# Editing a nanobody against a Rhizobium MarR family regulator

The target was a MarR family winged helix-turn-helix transcriptional regulator from an unclassified Rhizobium.

Target sequence (possibly one domain of the protein): MSQSLYDQMNLLTRKVRKVFDHHARARGITLARGRLLRLLGAASEGLPQNVIAQEIEVEGPTLVRMLDGLEAQGYLFRESDPGDRRVKLVRLTEEGRRQSAEVEALAQAFRARLQEGLAPEDVAAFERVIVMMSKNVEALA

Starting nanobody, numbered sequentially along its chain: QVQLVESGGGLVQAGGSLRLSCAASGSLLSLSNIGWYRQAPGKQRELVAAITRRGNTYYADSVKGRFTLSRDNAKNTVYLQMNSLKPEDTAVYYCNVFGFGEYWGQGTQVTVSS

Computed backbone of the complex, before any changes:
């Protein structure tokens, strides 16, 4: 085994993203749009636009275009914060919530396929490794 | 099952300080997006501060420079340090996890007297 665990994790993550993006695009959904809908579906009180940009890892102009498109489709709306004109609060409409649920179902189906053949014990162990490495990273910060 | 418990609220005079705590069970806050919301009587809940799972912070304009988020991963707890409190900060403060599931605490009352 010539590659570090870290290098292998990076490679796996990239492969998974590429395959998921391919399957999602076949259904008319980009990875970024899917992340946006899932994030807002799990944030019923809405989120500021800059928090959204940071979480889904897209640049501001890209997010604005995505939000414009989804708003035009009736899936979300934006409200300006009276105290900060650069902050836009974003919330899903009822139709947007239905779209979010569909994307969540797609993501769940993909994860189930990804985990085929794994013993529950191995999944649990992997989760513990992720938790521990996350703590180690925070300690190095 | 994720549970969030807020503490540290109370009555304080204007200009004073409080530190709110949000302790979690059933989920690791170090892997979560955490928000602090507040709701004054008759008003809608508003996002006051947030720390994303990537470590980036957000503060509403009304609290910038006065409120500071921090995280103690060993205790699985997030703190909101609230300085220079104003009567307008009077509200029930809620801890929230969002983005990968959505979970809310019961809230803790903060009352700032003039």
């Amino acid at each position: 085994m010539s590659q570090s665990l870290y290098d292998q994790m990076n490679l796996l993550t990239r492969k998974v993203r590429k395959v998921f993006d391919h399957h999602a695009r076949a259904r008319g959904i980009t990875l970024a749009r899917g992340r946006l809908l899932r994030l807002l579906g799990a944030a019923s009180e809405g989120l500021p636009q800059n928090v959204i940009a940071q979480e889904i890892e897209v640049e501001g102009p890209t997010l604005v275009r995505m939000l414009d498109g989804l708003e035009a489709q009736g899936y979300l709306f934006r409200e300006s914060d009276p105290g900060d004109r650069r902050v836009k609060l974003v919330r899903l409409t009822e139709e947007g919530r239905r779209q979010s649920a569909e994307v969540e179902a797609l993501a769940q189906a993909f994860r189930a396929r990804l985990q085929e053949g794994l013993a529950p014990e191995d999944v649990a162990a992997f989760e513990r490794v992720i938790v521990m490495m996350s703590k180690n990273v925070e300690a190095l910060a | 099952q994720v549970q969030l418990v807020e503490s540290g609220g109370g009555l304080v005079q204007a200009g004073g300080s409080l530190r709110l705590s949000c302790a979690a069970s059933g989920s690791l806050l170090s892997l979560s997006n955490i928000g602090w919301y507040r709701q004054a009587p008759g008003k809608q809940r508003e996002l006051v501060a947030a720390i994303t799972r990537r470590g980036n912070t957000y503060y509403a304009d009304s609290v910038k420079g006065r409120f500071t988020l921090s995280r103690d991963n060993a205790k699985n707890t997030v703190y909101l340090q609230m300085n220079s409190l104003k009567p307008e900060d009077t509200a029930v403060y809620y801890c929230n996890v969002f983005g990968f599931g959505e979970y809310w605490g019961q809230g803790t009352q903060v009352t700032v007297s003039s």

All structures and effects on binding described here were computed predictions, not measurements.

1. The first mutant combined R54H in the nanobody's CDR2 with G99I in CDR3, and predicted affinity fell sharply. In the parent sequence, the best design up to that point, R54 formed a salt bridge with target E57 and a hydrogen bond to the backbone of target E55. G99 made a backbone-to-backbone hydrogen bond with target A42. The mutant could not be placed reliably on the target. Histidine is shorter than arginine and mostly uncharged, while isoleucine may have crowded the close backbone approach, so either edit could have been responsible.

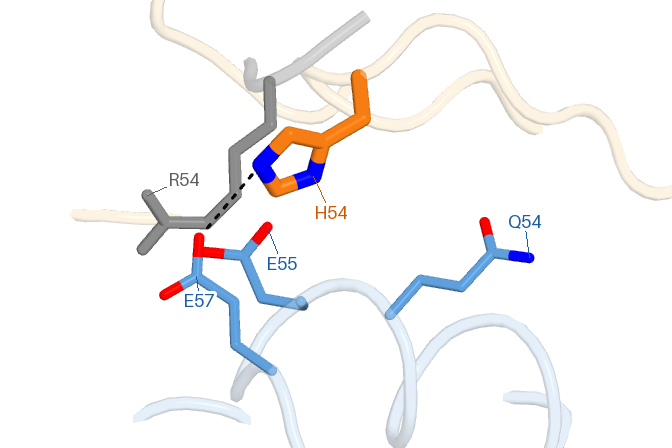
R54H near target Q54, E55 and E57, with the old side chain in gray, the new one in orange and target residues in blue. These views use one predicted model apiece and draw its polar contacts as dashes; the description keeps to bonds found in a majority of the models.

2. With L31Y in CDR1 and R53W in CDR2, the nanobody was predicted to bind much more weakly. L31 had rested against target S134, and R53 had formed a salt bridge with target E55. No dependable binding arrangement emerged. Both edits added aromatic bulk, and tryptophan also removed the charge that complemented the glutamate, but their effects could not be separated.

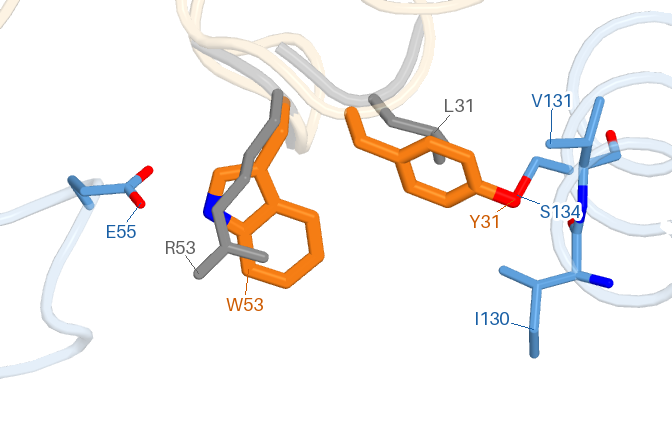
L31Y and R53W, laid onto the parent's pose, with target E55, I130, V131 and S134.

3. The CDR2 edits R53K and R54K had a strongly negative predicted effect. K53 kept the salt bridge to target E55, but K54 lost the one to E57 and hydrogen-bonded to the backbone of target Q54 instead of E55. The bond between nanobody G99 and target A42 also disappeared. Preserving charge was not enough, perhaps because lysine lacks the reach and broad hydrogen-bonding group of arginine.

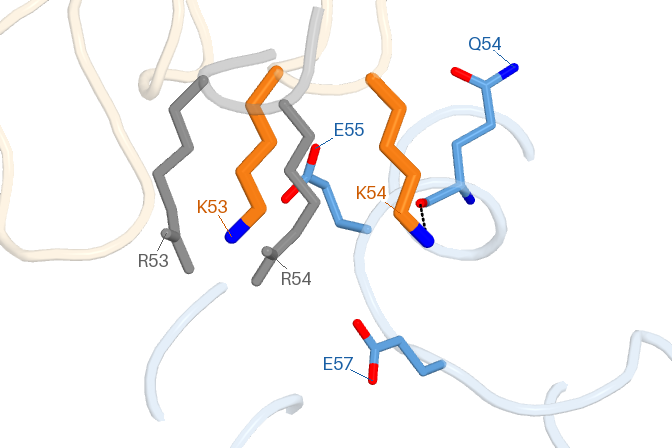
R53K and R54K beside target Q54, E55 and E57.

4. The single edit F98W in CDR3 decreased predicted affinity. Like phenylalanine, tryptophan lay against a hydrophobic patch formed by target L39, A43, L47 and V51. Elsewhere, nanobody R53 no longer packed against target E55. The larger ring may have shifted the fit of the neighboring loops.

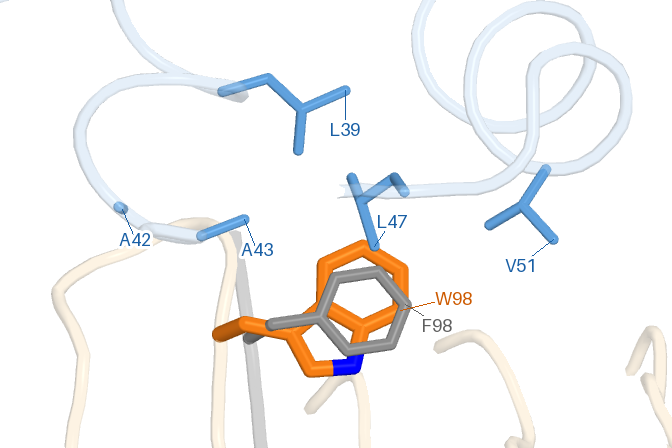
F98W among target L39, A42, A43, L47 and V51.

5. Predicted affinity was far lower for F98A. The parent's phenyl ring had covered the same hydrophobic patch, and without it the nanobody found no reliable position. Because this edit was made alone, it implicated F98 as an anchor: a methyl group presumably left too much of the patch unfilled.

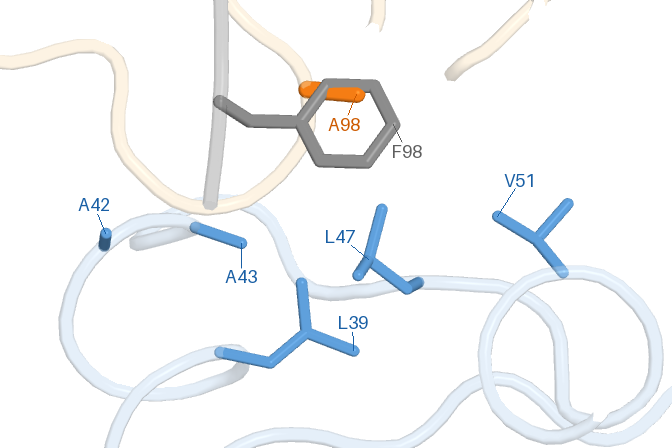
F98A, laid onto the parent's pose, with target L39, A42, A43, L47 and V51.

6. Pairing T57Q in CDR2 with G99L in CDR3 was expected to reduce affinity greatly. T57 had only grazed target Q54, whereas G99 had supplied the backbone hydrogen bond to target A42. The mutant's placement was uncertain. As in mutant 1, a bulky side chain replaced the glycine, suggesting little room there, although neither mutant tested this alone.

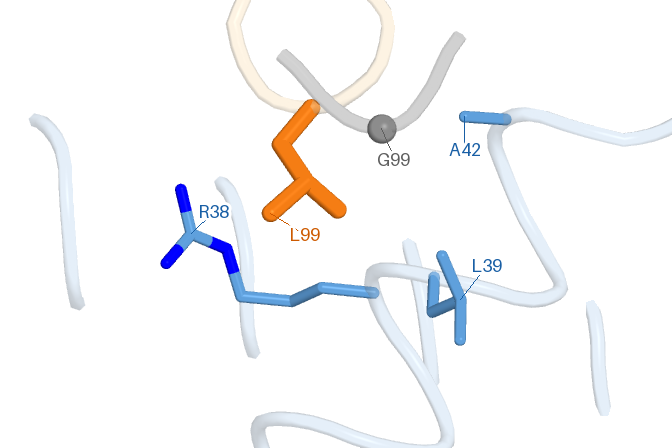
G99L near target R38, L39 and A42.

7. L28I in CDR1 together with R54S left predicted affinity essentially unchanged, and the parent sequence was retained. I28 contacted target V131 as leucine had. S54 merely brushed target Q54, giving up arginine's interactions with E55 and E57, and R53 lost its packing against target E55. The salt bridge to E57 therefore appeared dispensable in this setting.

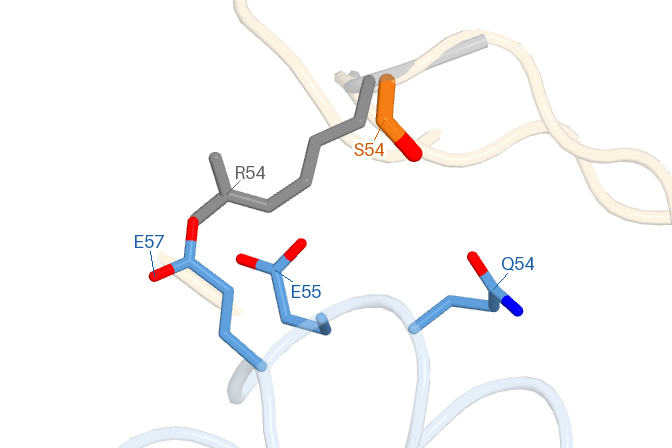
R54S beside target Q54, E55 and E57.

8. The predicted effect of Y58F in CDR2 was neutral, and the edit was not kept. Both rings packed against target P48 and V51, suggesting that the hydroxyl group contributed little. In the nanobody framework, D61 gained contact with target R86 while R45 lost contact with target E45.

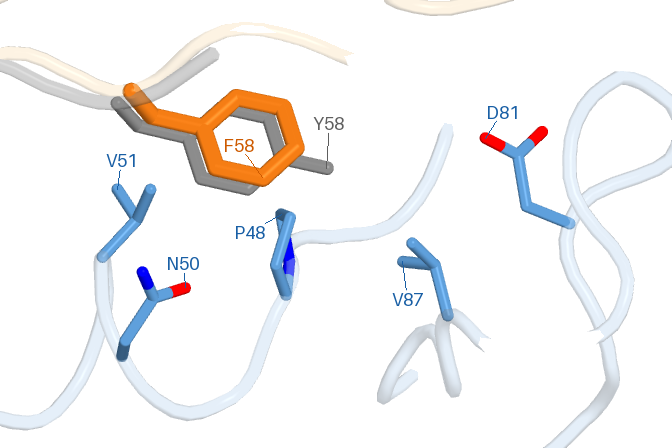
Y58F with target P48, N50, V51, D81 and V87.

9. A mutant carrying F98I and F100L, both in CDR3, was predicted to bind far more weakly. F98 had occupied the hydrophobic patch, while F100 had only skimmed target A42 and E55. No trustworthy complex was obtained. Given the result with alanine, loss of the flat ring at 98 was the likelier cause, though F100L may have contributed.

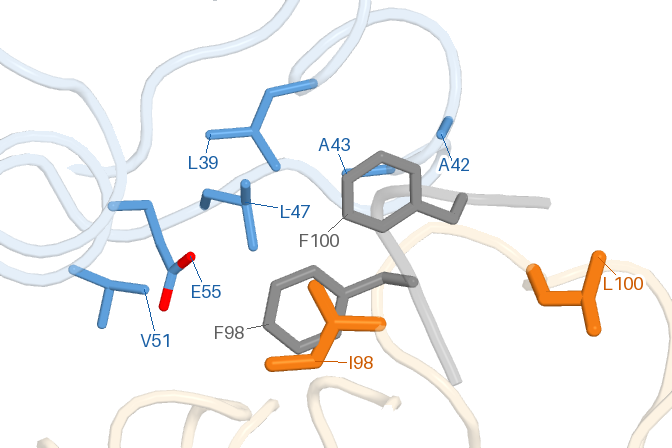
F98I and F100L with target L39, A42, A43, L47, V51 and E55.

10. T57D with F98Y made little difference to predicted affinity, so neither was carried forward. D57 had no persistent contact with the target, and Y98 preserved the packing against target L39, A43, L47 and V51. New hydrogen bonds linked nanobody S30 to target E138 and R54 to the backbone of target Q54, without net benefit. The patch seemed to accept a six-membered aromatic ring with or without a hydroxyl.

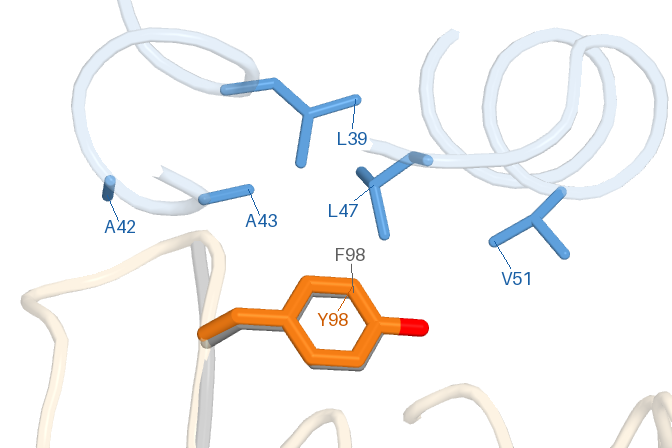
F98Y among target L39, A42, A43, L47 and V51.

11. After F100I, predicted affinity was about the same, and the parent sequence stood. Phenylalanine had lightly touched target A42 and E55, and isoleucine reached only A42. With so little contact to lose, this position apparently did not require a ring.

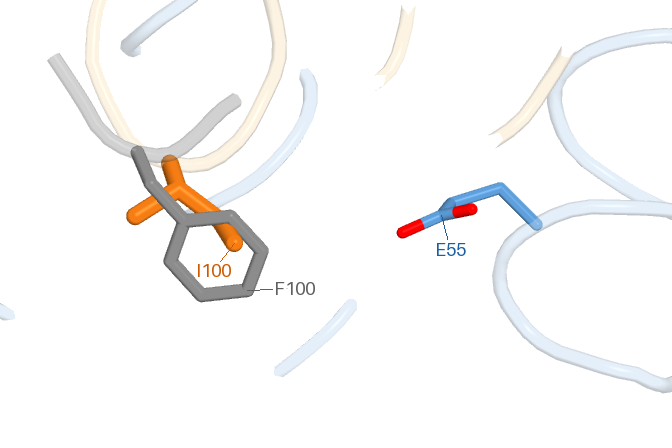
F100I near target E55.

12. T52L in CDR2 and F100Y in CDR3 together increased predicted affinity. T52 had made only glancing contact with target V51, Q54 and E55, but the longer leucine packed against Q54 and E55. Y100 remained peripheral while extending toward target R38, and framework D61 stopped packing against the like-charged target D84. Better filling along the target helix was a plausible explanation, although neither edit was isolated. This mutant became the parent sequence.

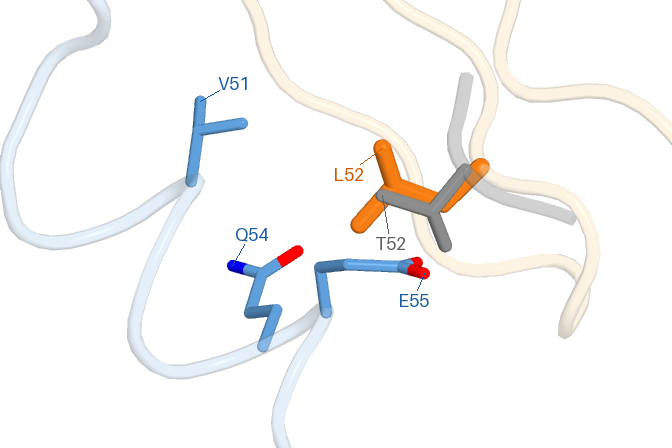
T52L against target V51, Q54 and E55.

13. Introducing R54S with the CDR3 edit G101P made predicted affinity much lower. R54 had formed salt bridges with target E55 and E57, despite lying near the positively charged R35. Serine made no lasting contact, and nanobody N56 lost its packing on target Q54. P101, like glycine, scarcely met target A42. Since R54S had been tolerated in mutant 7, proline may have distorted CDR3, or the new parent may have depended more on R54.

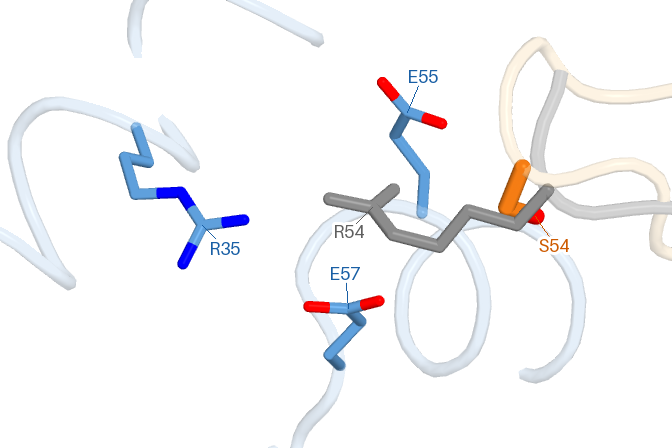
R54S with target R35, E55 and E57.

14. R53K combined with the reversion Y100F had a large negative predicted effect. K53 retained the salt bridge to target E55, and F100 lost tyrosine's light contacts with target R38 and E55. Nanobody R54 also moved away from target R35. These small changes did not explain the size of the loss. Both mutants containing K53 had fared badly, hinting that arginine offered more than charge, but Y100 may also have mattered.

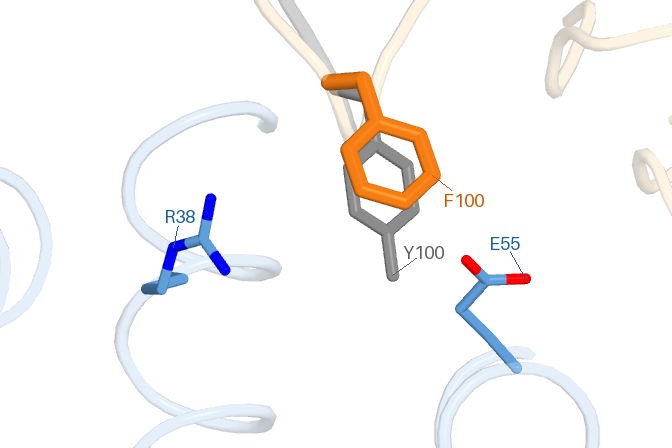
Y100F near target R38 and E55.

15. The CDR2 pair R53Y and N56Y was expected to reduce affinity severely. In the parent sequence, R53 paired with target E55 and N56 lay against target Q54. The mutant had no well-defined position on the target. Tyrosine could not replace the salt bridge, and the added rings may have crowded the helix.

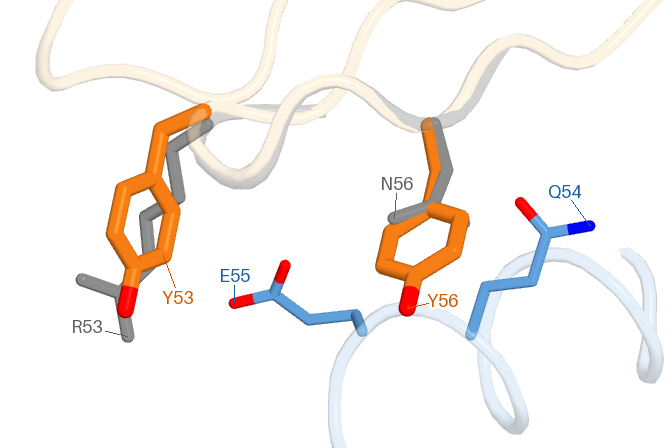
R53Y and N56Y, laid onto the parent's pose, with target Q54 and E55.

16. With S30I alone, the nanobody was predicted to bind more tightly. This CDR1 serine had hardly reached target E138, whereas isoleucine packed against S134, K135 and E138 on the C-terminal helix. Although these target residues are polar, their carbon atoms offer a surface that a nonpolar side chain can cover. That packing apparently outweighed the loss of a hydrogen bond between nanobody N33 and target E55. The edit joined the parent sequence.

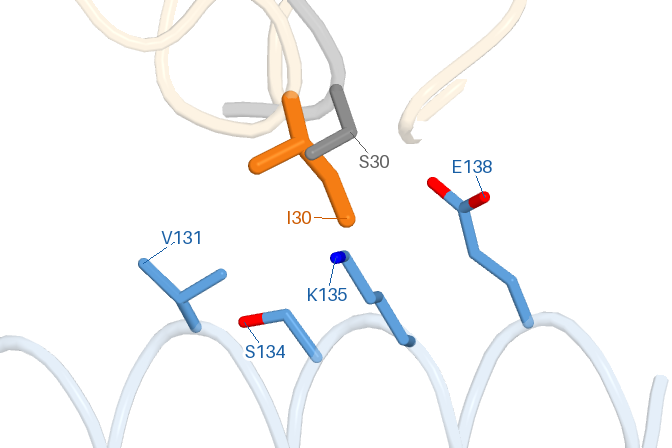
S30I beside target V131, S134, K135 and E138.

17. Predicted affinity was higher after L28A and R54T. Alanine still contacted target V131. Threonine gave up the salt bridge to target E57 but packed against both E55 and E57. Nanobody N33 regained its hydrogen bond to target E55 and packed against it, while L52 gained contact with target V51. The smaller side chains may have let the loops settle closer, though the credit could not be divided. Both edits were carried forward.

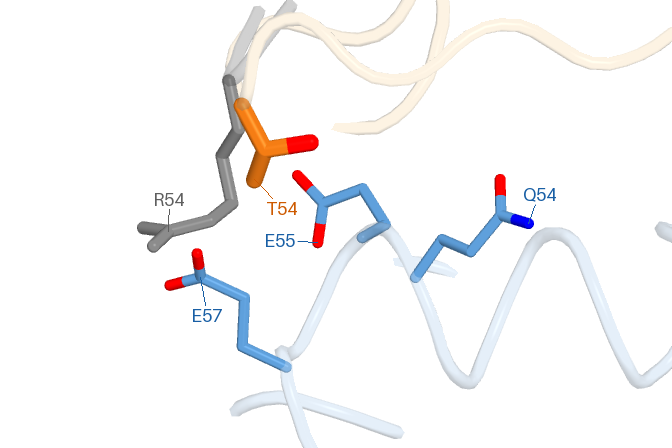
R54T beside target Q54, E55 and E57.

18. The CDR1 edits A28I and I30S decreased predicted affinity, leaving the parent sequence in place. I28 touched target V131 as alanine had, but S30 lost the packing against target K135 and E138 and only grazed S134. Isoleucine at 28 had been tolerated in mutant 7, and S30I had helped on its own, so reversing that edit was the more probable cause.

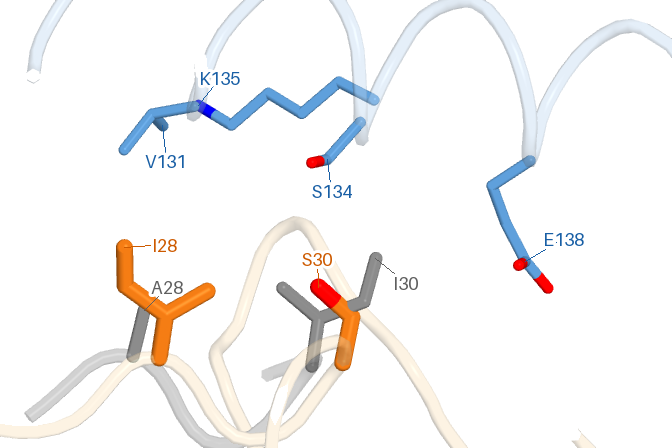
A28I and I30S with target V131, S134, K135 and E138.

Mutant 17 was the best design overall. It carried L28A, S30I, T52L, R54T and F100Y, had a confidently modelled interface, and was predicted to bind much more tightly than the starting nanobody.

Final sequence: QVQLVESGGGLVQAGGSLRLSCAASGSALILSNIGWYRQAPGKQRELVAAILRTGNTYYADSVKGRFTLSRDNAKNTVYLQMNSLKPEDTAVYYCNVFGYGEYWGQGTQVTVSS

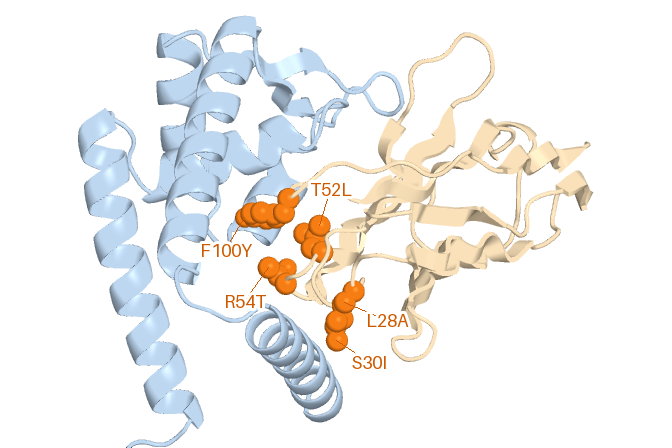
The final complex, with the target in pale blue, the nanobody in pale orange and side chains that differ from the start as orange spheres.

For this target, the predictions favored an interface anchored by phenylalanine or tyrosine at nanobody position 98, over the hydrophobic patch around target L39, A43 and L47. Next to it, they favored glycine at 99, whose backbone bonded to target A42. Tyrosine at 100 packed against target R38 in the final model, and the unedited E102 hydrogen-bonded to target S44.

Along the target helix bearing V51, Q54 and E55, the preferred nanobody residues were leucine at 52 for packing, arginine at 53 for the salt bridge to E55, and an aromatic ring at 58 against target P48 and V51. Position 54 did not need a positive charge, since compact threonine served in the best design. On the target's C-terminal helix, the predictions favored nonpolar isoleucine at nanobody position 30, while alanine sufficed at 28.

The clearest choices to avoid were alanine or tryptophan at 98. The predictions also disfavored isoleucine at 98, bulky residues at 99, proline at 101 and the replacements tried for R53, although those edits were tested only alongside others.